# Tuning an antibody against the glucosidase 2 beta MRH domain

The target is the MRH domain of human glucosidase 2 subunit beta: SQCYELTTNEYVYRLCPFKLVSQKPKLGGSPTSLGTWGSWIGPDHDKFSAMKYEQGTGCWQGPNRSTTVRLLCGKETMVTSTTEPSRCEYLMELMTPAACPE

The starting antibody Fv, numbered sequentially along each chain: VH: QVQLQQSGPRLVRPSQTLSLTCAISGDSVSTSGAFWSWIRQSPSRGLEWLGRTFYRSSWSNDYAVSVKSRITVNPDTSRNQFTLQLNSVTPEDTALYYCARSFRGSGGLSLVFTYWGQGTLVTVSS VL: QSALTQPASVSGSPGQSITISCTGTSSDVGSMEFLSWYQQHPDKAPKVLLYEVSERASGVSSRFSGSKSGNTASLTISGLQAEDQADYHCSSLADLTSLVFGGGTKLTVL

The two are predicted to dock like this:
């Protein structure tokens, strides 16, 4: 199966759909789990617009790591951003043609 | 109403390129929301989805990992058809090949293959 | 080996109900919520029966129903008829852009 990566200044973030979200230090080191596949969590009228990955590596002074992946319409499948809006709670954006309306 | 008519050679030699065409009537290859796929079937592997082409402001493709290095699926809007090219074939590529149109179901991610071509049995042998 | 596992064959008598299973692994199968079922008679292309686990395609008899529990989807055919003798295939996402089919189940009506 295929995984998608986003390289930032410090980390490589990796999404393997329906499996795992992880981060790995750019300069080497072991990956840290940011969550394993949980469920679709989009709103009732658009349930499949967001994925939740949960039960990631424990976090000092925070919840176990988890990631919400928002699916956005785009021409190819690629991770376009990863942020950490709350401690150890990540938000990832994935563009994909699969998310385009129709 | 929608019909998919396949054409192409039935015998291909190893190392050559397998090329098939799927002509569409009753719909346009550029129809918004439609995905145009190739699927093959063999006794040993059953049904295998190979890849697709589709139009969303521009043309895009998705290919199965198993064939990604050898496959191309192209639309031809002027002839209202789409094609399969599979390079470097071996006898393991012998199969019944189908083209199919799908739309997404509710929720945007399901693919429902509602129309299929008649099938083309392609044998790869010397 | 297919990432979706189906029994190779099942059988039943006219009038009975039968169930065909399709089981995915978490490592090779996407969400089972996108599970579809296809019927294929000899020498014919597959025909969609169900999609998104339980939604019947247009024109499909209510004798065909679907459900899932965990990573196993089930196709149930009630009031089995001779014409139901066919191969049955499940399919789902392998990832967000790829699809996978089960190995197929041959249904024999005795």
């Amino acid at each position: 199966s295929q995984c998608y990566e986003l390289t930032t200044n410090e980390y490589v973030y990796r999404l393997c759909p329906f499996k795992l979200v992880s981060q790995k230090p750019k300069l080497g080191g072991s990956p840290t789990s940011l969550g394993t596949w949980g469920s679709w969590i989009g709103p009732d009228h658009d349930k499949f617009s967001a994925m939740k990955y949960e039960q990631g590596t424990g976090c000092w002074q925070g919840p176990n790591r988890s990631t919400t992946v928002r699916l956005l319409c785009g021409k190819e499948t690629m991770v376009t951003s990863t942020t950490e809006p709350s401690r150890c709670e990540y938000l990832m954006e994935l563009m994909t043609p699969a998310a385009c309306p129709e | 109403q929608v019909q998919l008519q396949q054409s192409g050679p039935r015998l291909v030699r190893p190392s050559q390129t397998l090329s098939l065409t799927c002509a569409i009537s009753g719909d346009s290859v550029s129809t918004s929301g439609a995905f145009w796929s190739w699927i093959r079937q063999s006794p040993s592997r059953g049904l295998e989805w190979l890849g697709r082409t589709f139009y969303r402001s521009s043309w895009s493709n998705d290919y199965a990992v198993s064939v990604k290095s050898r496959i191309t699926v192209n639309p031809d809007t002027s002839r209202n058809q789409f094609t399969l090219q599979l390079n470097s074939v071996t006898p393991e590529d012998t199969a019944l090949y189908y083209c199919a149109r799908s739309f997404r179901g509710s929720g945007g991610l399901s693919l429902v293959f509602t129309y299929w071509g008649q099938g083309t049995l392609v044998t790869v042998s010397s | 080996q297919s990432a979706l596992t189906q029994p190779a064959s099942v059988s039943g008598s006219p009038g009975q109900s039968i169930t065909i299973s399709c089981t995915g692994t978490s490592s090779d199968v996407g969400s089972m919520e996108f599970l579809s079922w296809y019927q294929q008679h000899p020498d014919k292309a597959p025909k969609v029966l169900l999609y998104e686990v339980s939604e019947r395609a247009s024109g499909v008899s209510s004798r065909f129903s679907g459900s899932k529990s965990g990573n196993t989807a089930s196709l149930t055919i009630s009031g089995l008829q001779a014409e139901d003798q066919a191969d049955y295939h499940c399919s789902s996402l392998a990832d967000l852009t790829s699809l996978v089919f089960g190995g197929g189940t041959k249904l024999t009506v005795l």

Every structure here, and every gain, loss or lack of change in binding, is a computational estimate rather than a measurement.

## Mutant 1

Heavy S106→N, G107→F and G108→P replace residues that only graze target F48 or A98. Predicted call: binding is about the same. N106 hydrogen-bonds to the target E102 backbone, F107 lies against target W40, F48 and A98, and P108 meets F48. Contacts lost by heavy R104 and L109 may offset these gains. The starting design remains the reference, the best design so far.

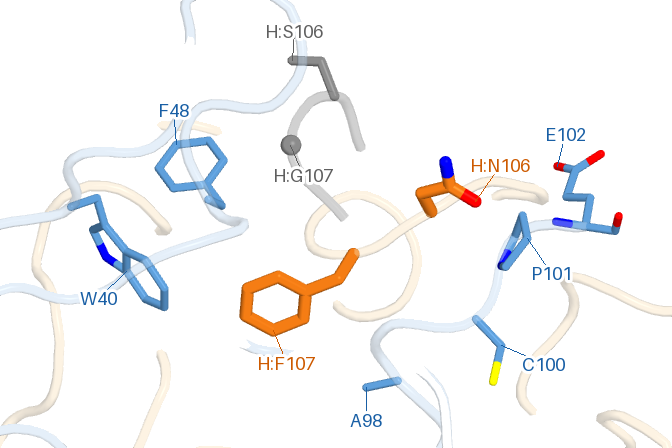
Heavy G107→F and S106→N by target W40, F48, A98 and E102, with old side chains gray, new ones orange and target residues blue. Here and below, any dashes link polar atoms that lie close in one sampled model; a bond that most other predictions lack is treated as absent in the text.

## Mutant 2

Light G30→A adds a methyl group where glycine brushes target F18. Predicted affinity class: compromised. A30 rests on target F18 and W37, but heavy S60 loses its hydrogen bond to the target K75 backbone. Fitting the methyl may shift the antibody, and the replacement is dropped.

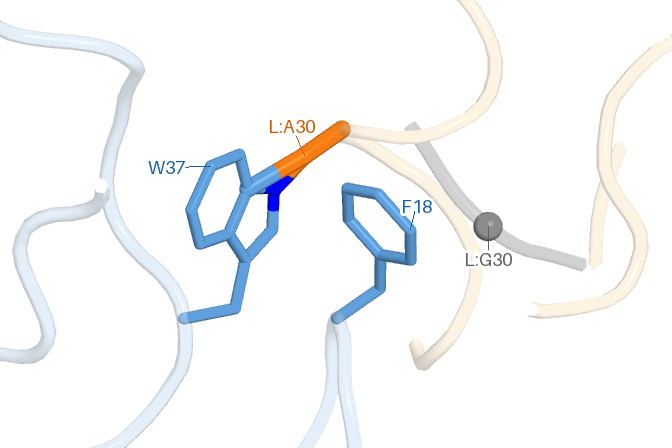
Light G30→A beside target F18 and W37.

## Mutant 3

Heavy G107→F accompanies light S31→N and L93→I. The glycine skims target F48, while both light residues contact target F18. The combination is predicted to be slightly favorable for binding and becomes the reference. F107 covers target W40, F48 and A98, N31 hydrogen-bonds with target W37 and G38, and I93 keeps the F18 contact. Nonpolar burial or the new bonds could help, but no replacement can be credited individually.

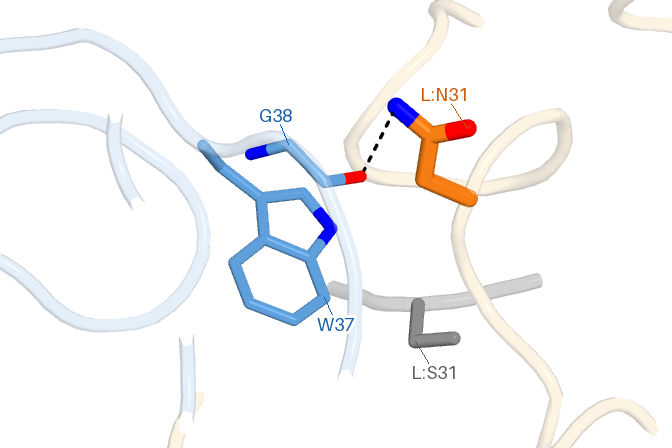
Light S31→N beside target W37 and G38.

## Mutant 4

Light G30→A and A94→G alter a glycine without steady contacts and an alanine grazing target S1, P17 and F18. The prediction is reduced binding, so the reference stands. A30 again meets target F18 and W37, while heavy F107 leaves target W40 and A98. Both mutants containing A30 fall behind, suggesting that this position suits glycine.

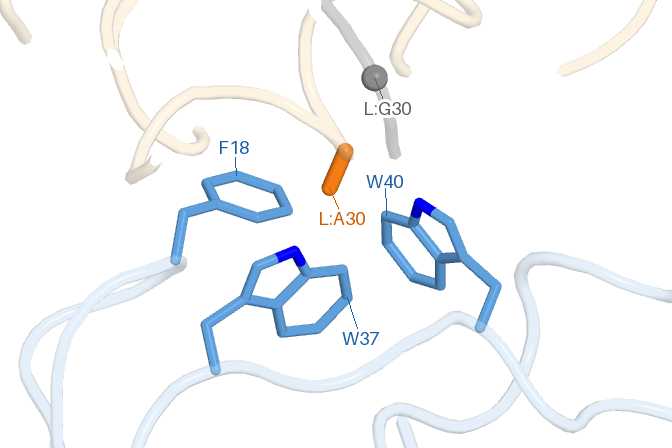
Light G30→A near target F18, W37 and W40.

## Mutant 5

Heavy F107→S removes the ring lying against target W40, F48 and A98. Predicted affinity improves, making this the reference. Serine makes only glancing contact, but heavy L109 regains target W40 and light T97 hydrogen-bonds to target Y4. L109 lost W40 both times F107 was introduced, so the ring may have competed with its neighbor for that surface.

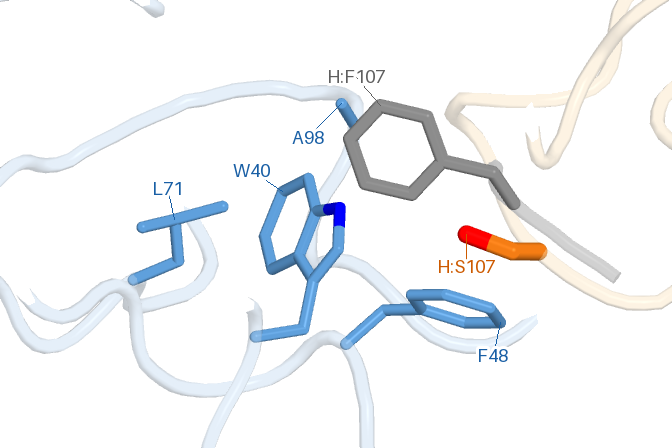
Heavy F107→S near target W40, F48, L71 and A98.

## Mutant 6

Heavy R56→W and S107→A join light T97→I. R56 contacts target C100 and bonds to the P101 backbone, S107 skims target F48 and A98, and T97 bonds to target Y4 and touches T77. The set is predicted to be unfavorable and is discarded. W56 lies against target C73, C100 and P101, and A107 against target F48. Isoleucine lacks threonine's hydroxyl, and the lost hydrogen bonds may outweigh the added nonpolar contact.

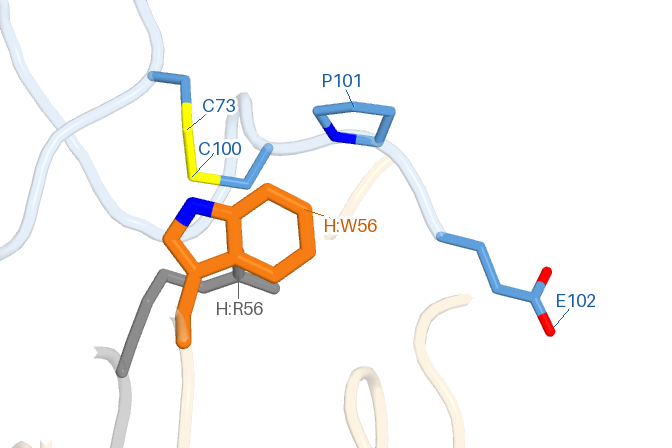
Heavy R56→W near target C73, C100, P101 and E102.

## Mutant 7

Heavy G105→K comes with light D28→W and L96→Y. G105 has no steady partner, D28 grazes target K19, and L96 nestles against target P17, F18 and L94. Predicted call: binding falls sharply, and the reference stays. Neither K105 nor W28 engages the target. Y96 reaches target M51 and L71 but leaves F18, while heavy S60 and R104 lose hydrogen bonds. The added bulk may shift the binding pose.

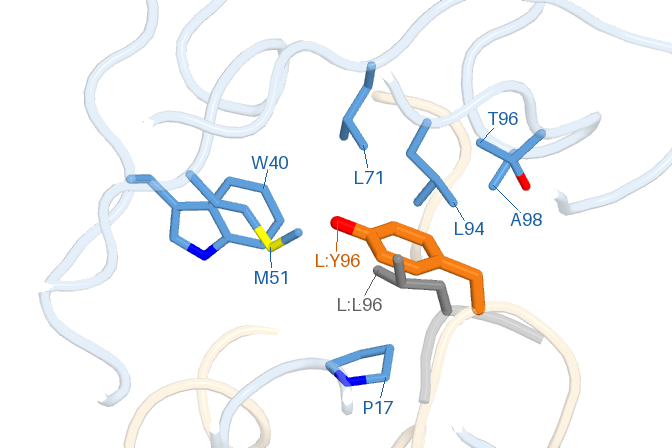
Light L96→Y near target P17, M51, L71 and L94.

## Mutant 8

Heavy S106→Q changes a residue without steady contacts, and light N31→G one that now only skirts target W37, G38 and S39. Predicted affinity class: essentially unaltered, so neither is kept. Q106 finds no partner and G31 brushes target F18. Hydrogen bonds gained and lost elsewhere may balance.

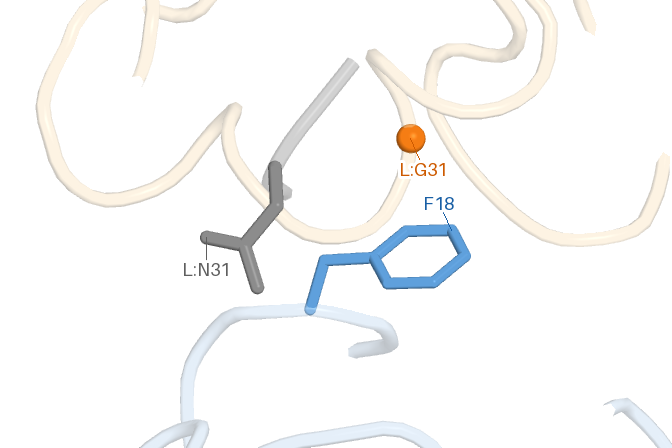
Light N31→G beside target F18.

## Mutant 9

Heavy S60→Q and L109→V accompany light I93→L. S60 bonds to the target K75 backbone, L109 rests on target W40 and A98, and I93 grazes target F18. The trio is predicted to be highly unfavorable and is dropped. No reliable pose emerges, so contacts cannot explain the result. Valine may be too short for its patch, or glutamine too long for serine's bond.

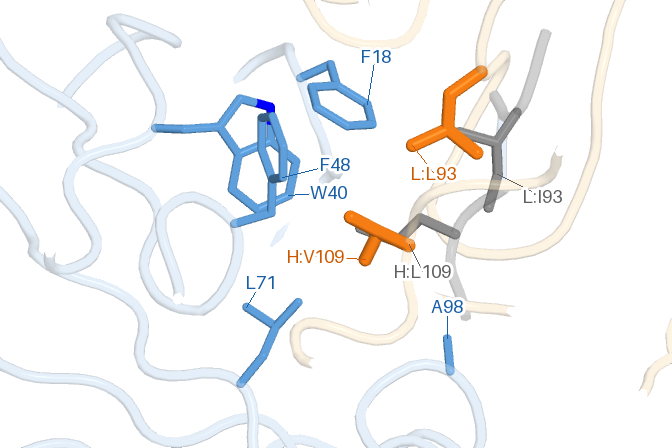
Heavy L109→V and light I93→L with target F18, W40 and A98.

## Mutant 10

Heavy L109→W joins light D95→Q and T97→A. L109 contacts target W40 and A98, while D95 and T97 hydrogen-bond to the target Q2 backbone and Y4, respectively. The prediction is much weaker binding, leaving the reference in place. The pose is too uncertain to assign contacts. Tryptophan might crowd the patch, and alanine cannot supply a hydroxyl, but the cause is unresolved.

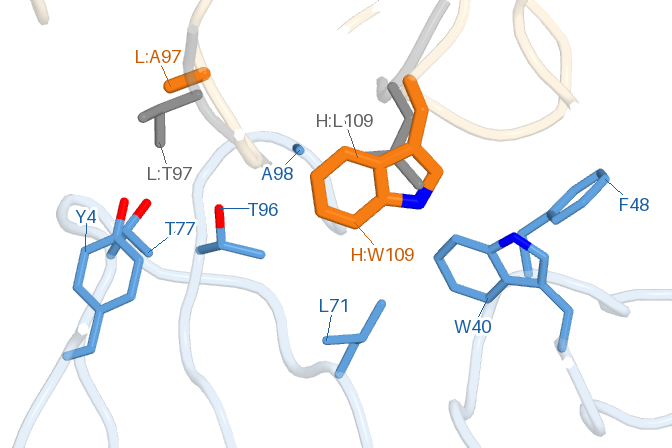
Heavy L109→W and light T97→A with target Y4, W40, T77 and A98.

## Mutant 11

Heavy S106→N is paired with light F34→L. The serine has no steady contact, and the phenylalanine lies on target W40 and F48. Predicted affinity class: improved, and both enter the reference. N106 stays unengaged and L34 keeps both aromatic partners, while heavy S107 settles onto target F48 and light E33 onto target W40. The smaller leucine may let its neighbors approach, although an indirect effect of N106 is also possible.

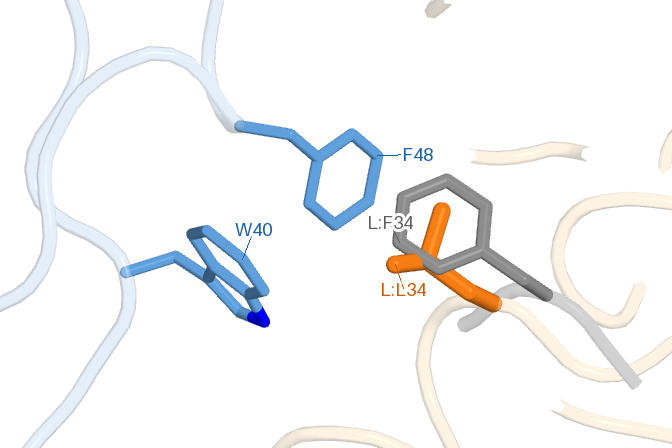
Light F34→L beside target W40 and F48.

## Mutant 12

Heavy G108→M replaces a glycine whose backbone hydrogen-bonds to that of target A98. It is predicted to be strongly unfavorable and is not kept. Methionine reaches target S49 and A99, but the backbone bond disappears. A long side chain probably hinders the loop's close approach.

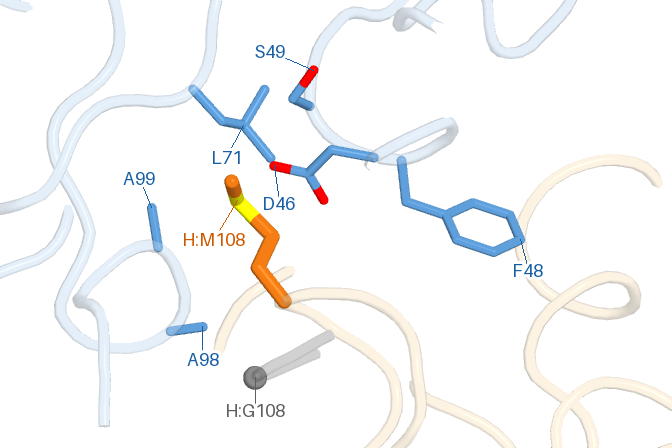
Heavy G108→M near target F48, S49, A98 and A99.

## Mutant 13

Heavy R104→M removes a positive charge lying against target E102. Predicted call: greatly reduced binding, so arginine stays. Methionine still touches E102, but heavy S107 and light E33 both leave target F48. Arginine's charge and hydrogen-bonding ability may help position the loop by the target's acidic C-terminus.

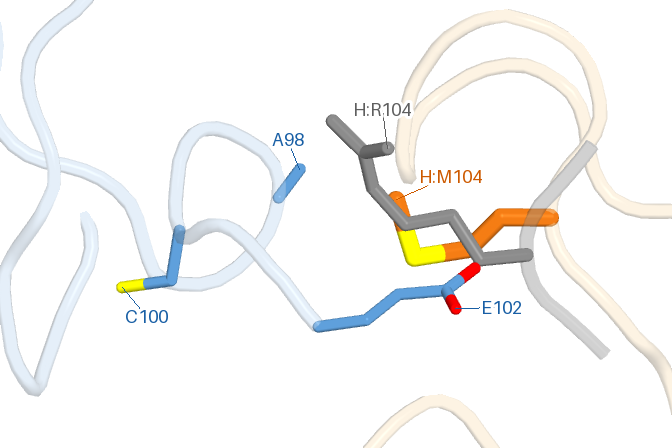
Heavy R104→M near target A98, C100 and E102.

## Mutant 14

Heavy S107→G and light N31→S and I93→L restore starting residues. S107 contacts target F48, and the light pair target F18. Predicted affinity is compromised, and the reference holds. S31 adds target W37 and W40 and L93 retains F18, but G107 only skims target D46 and F48. Hydrogen bonds lost by heavy S60 and light G30 may contribute to the decline.

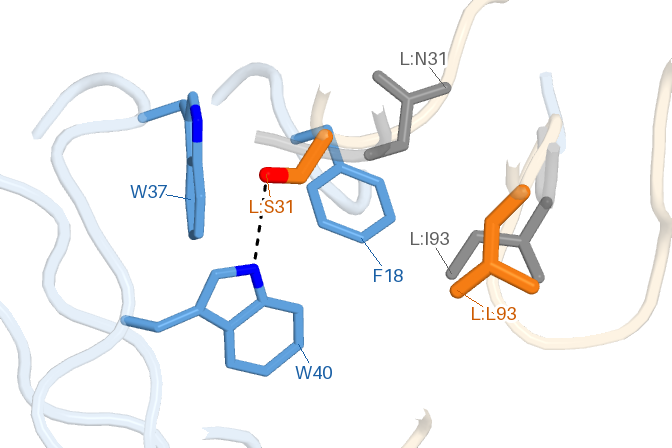
Light N31→S and I93→L near target F18, W37 and W40.

## Mutant 15

Heavy S58→Q lengthens a side chain that just reaches target K75. It is predicted to be roughly neutral for binding and is not adopted. Glutamine lies against K75 while heavy R56 lets go of it, so one contact may simply substitute for another.

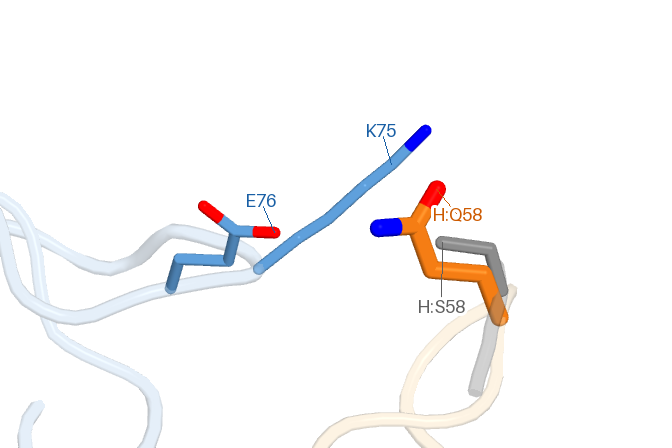
Heavy S58→Q beside target K75 and E76.

## Mutant 16

Heavy R104→K, light S27→A and light I93→Y change residues touching target E102, K19 and F18, respectively. The prediction is a steep loss of binding, and none is retained. K104 hydrogen-bonds to target C100 and E102, and the A27 backbone to K19. However, Y93 leaves F18, and heavy S107 and light E33 leave target F48. Tyrosine may be too bulky, or lysine an inadequate stand-in for arginine.

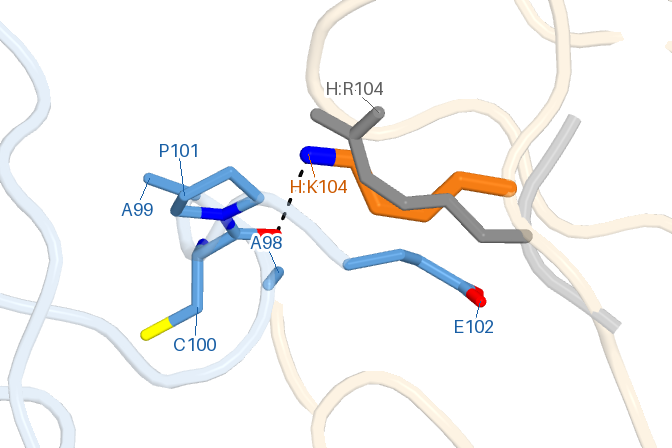
Heavy R104→K near target A98, C100 and E102.

## Mutant 17

Heavy R56→Y replaces an arginine now resting on target K75 and P97. Predicted affinity class: about unaltered, so the reference stays. Tyrosine meets target C73 and C100, and heavy R104 forms a salt bridge with target E102. Contacts lost at target F48 may cancel those gains.

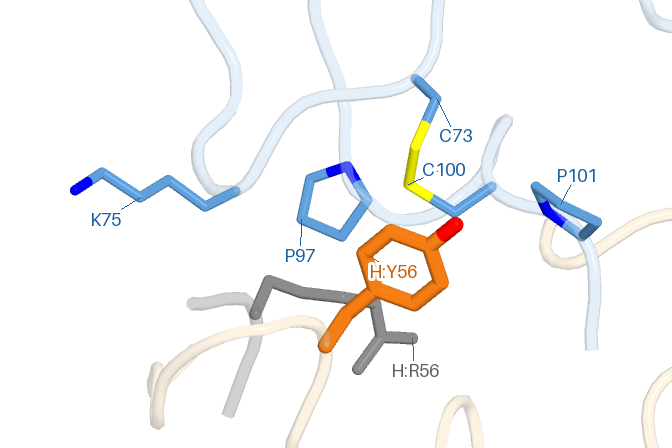
Heavy R56→Y near target C73, K75, P97 and C100.

## Mutant 18

Heavy S107→G alone removes a side chain touching target F48. It is predicted to be slightly unfavorable, and serine stays. Glycine only brushes target D46 and F48, and may loosen the loop. The larger decline in mutant 14 suggests that its light replacements together carried a further cost.

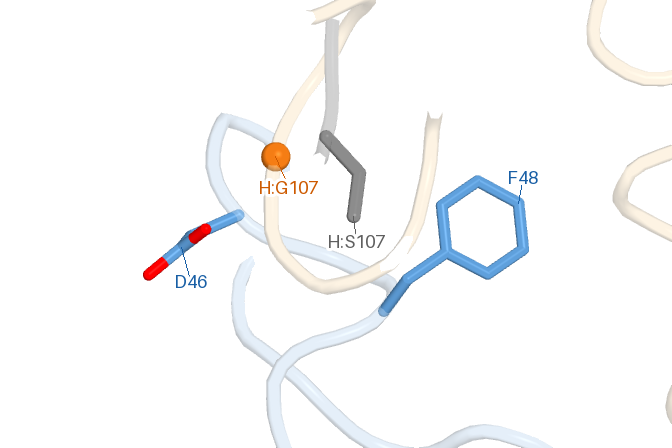
Heavy S107→G beside target D46 and F48.

## Mutant 19

Light G30→F, N31→V and E33→I make their loop more hydrophobic. The G30 backbone bonds to target W40, N31 touches target F18, and E33 contacts target W40 and F48 while forming a salt bridge with target K47. Predicted call: binding drops severely, and the reference stands. Without a dependable pose, the reason is uncertain. Isoleucine cannot form the salt bridge, and phenylalanine may crowd a position where even alanine fares poorly.

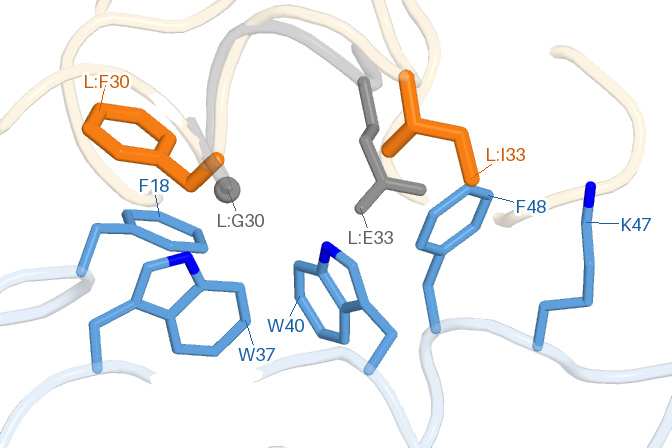
Light E33→I and G30→F with target F18, W40, K47 and F48.

## What the predictions favor

The overall best is mutant 11, carrying heavy S106→N and G107→S with light S31→N, F34→L and L93→I. It is predicted to bind far better than the starting design, and its interface is modelled with confidence.

Its sequence: VH: QVQLQQSGPRLVRPSQTLSLTCAISGDSVSTSGAFWSWIRQSPSRGLEWLGRTFYRSSWSNDYAVSVKSRITVNPDTSRNQFTLQLNSVTPEDTALYYCARSFRGNSGLSLVFTYWGQGTLVTVSS VL: QSALTQPASVSGSPGQSITISCTGTSSDVGNMELLSWYQQHPDKAPKVLLYEVSERASGVSSRFSGSKSGNTASLTISGLQAEDQADYHCSSIADLTSLVFGGGTKLTVL

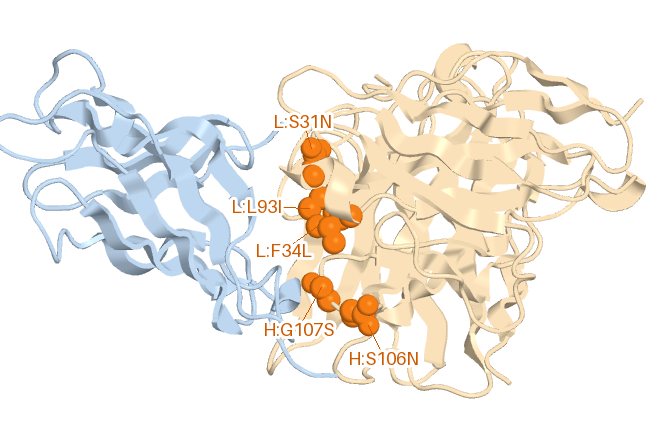
The final complex, with the target pale blue, the antibody pale orange and side chains that differ from the start as orange spheres.

The predictions favor moderately sized side chains against this target's aromatic surface. Leucines at heavy 109 and light 34 cover the patch formed by target W40, F48 and A98. Beside them, serine at heavy 107 outperforms both phenylalanine and glycine. Light N31 and I93 meet target F18, and light L96 rests on target Y4, P17 and L94, though these positions were only varied in combinations.

Around this core, the favored design keeps arginine at heavy 104 by target E102 and glutamate at light 33 by target K47. Small hydroxyl side chains at heavy 60 and light 97 bond to the target K75 backbone and Y4, and light D95 bonds to the target Q2 backbone. Heavy 56 tolerates tyrosine and heavy 58 glutamine, without predicted gain.

The predictions argue against alanine at light G30, a long side chain at heavy G108, and removing the charge of heavy R104. They favor side chains that leave room for their neighbors, since added bulk often makes new contacts at the expense of existing ones.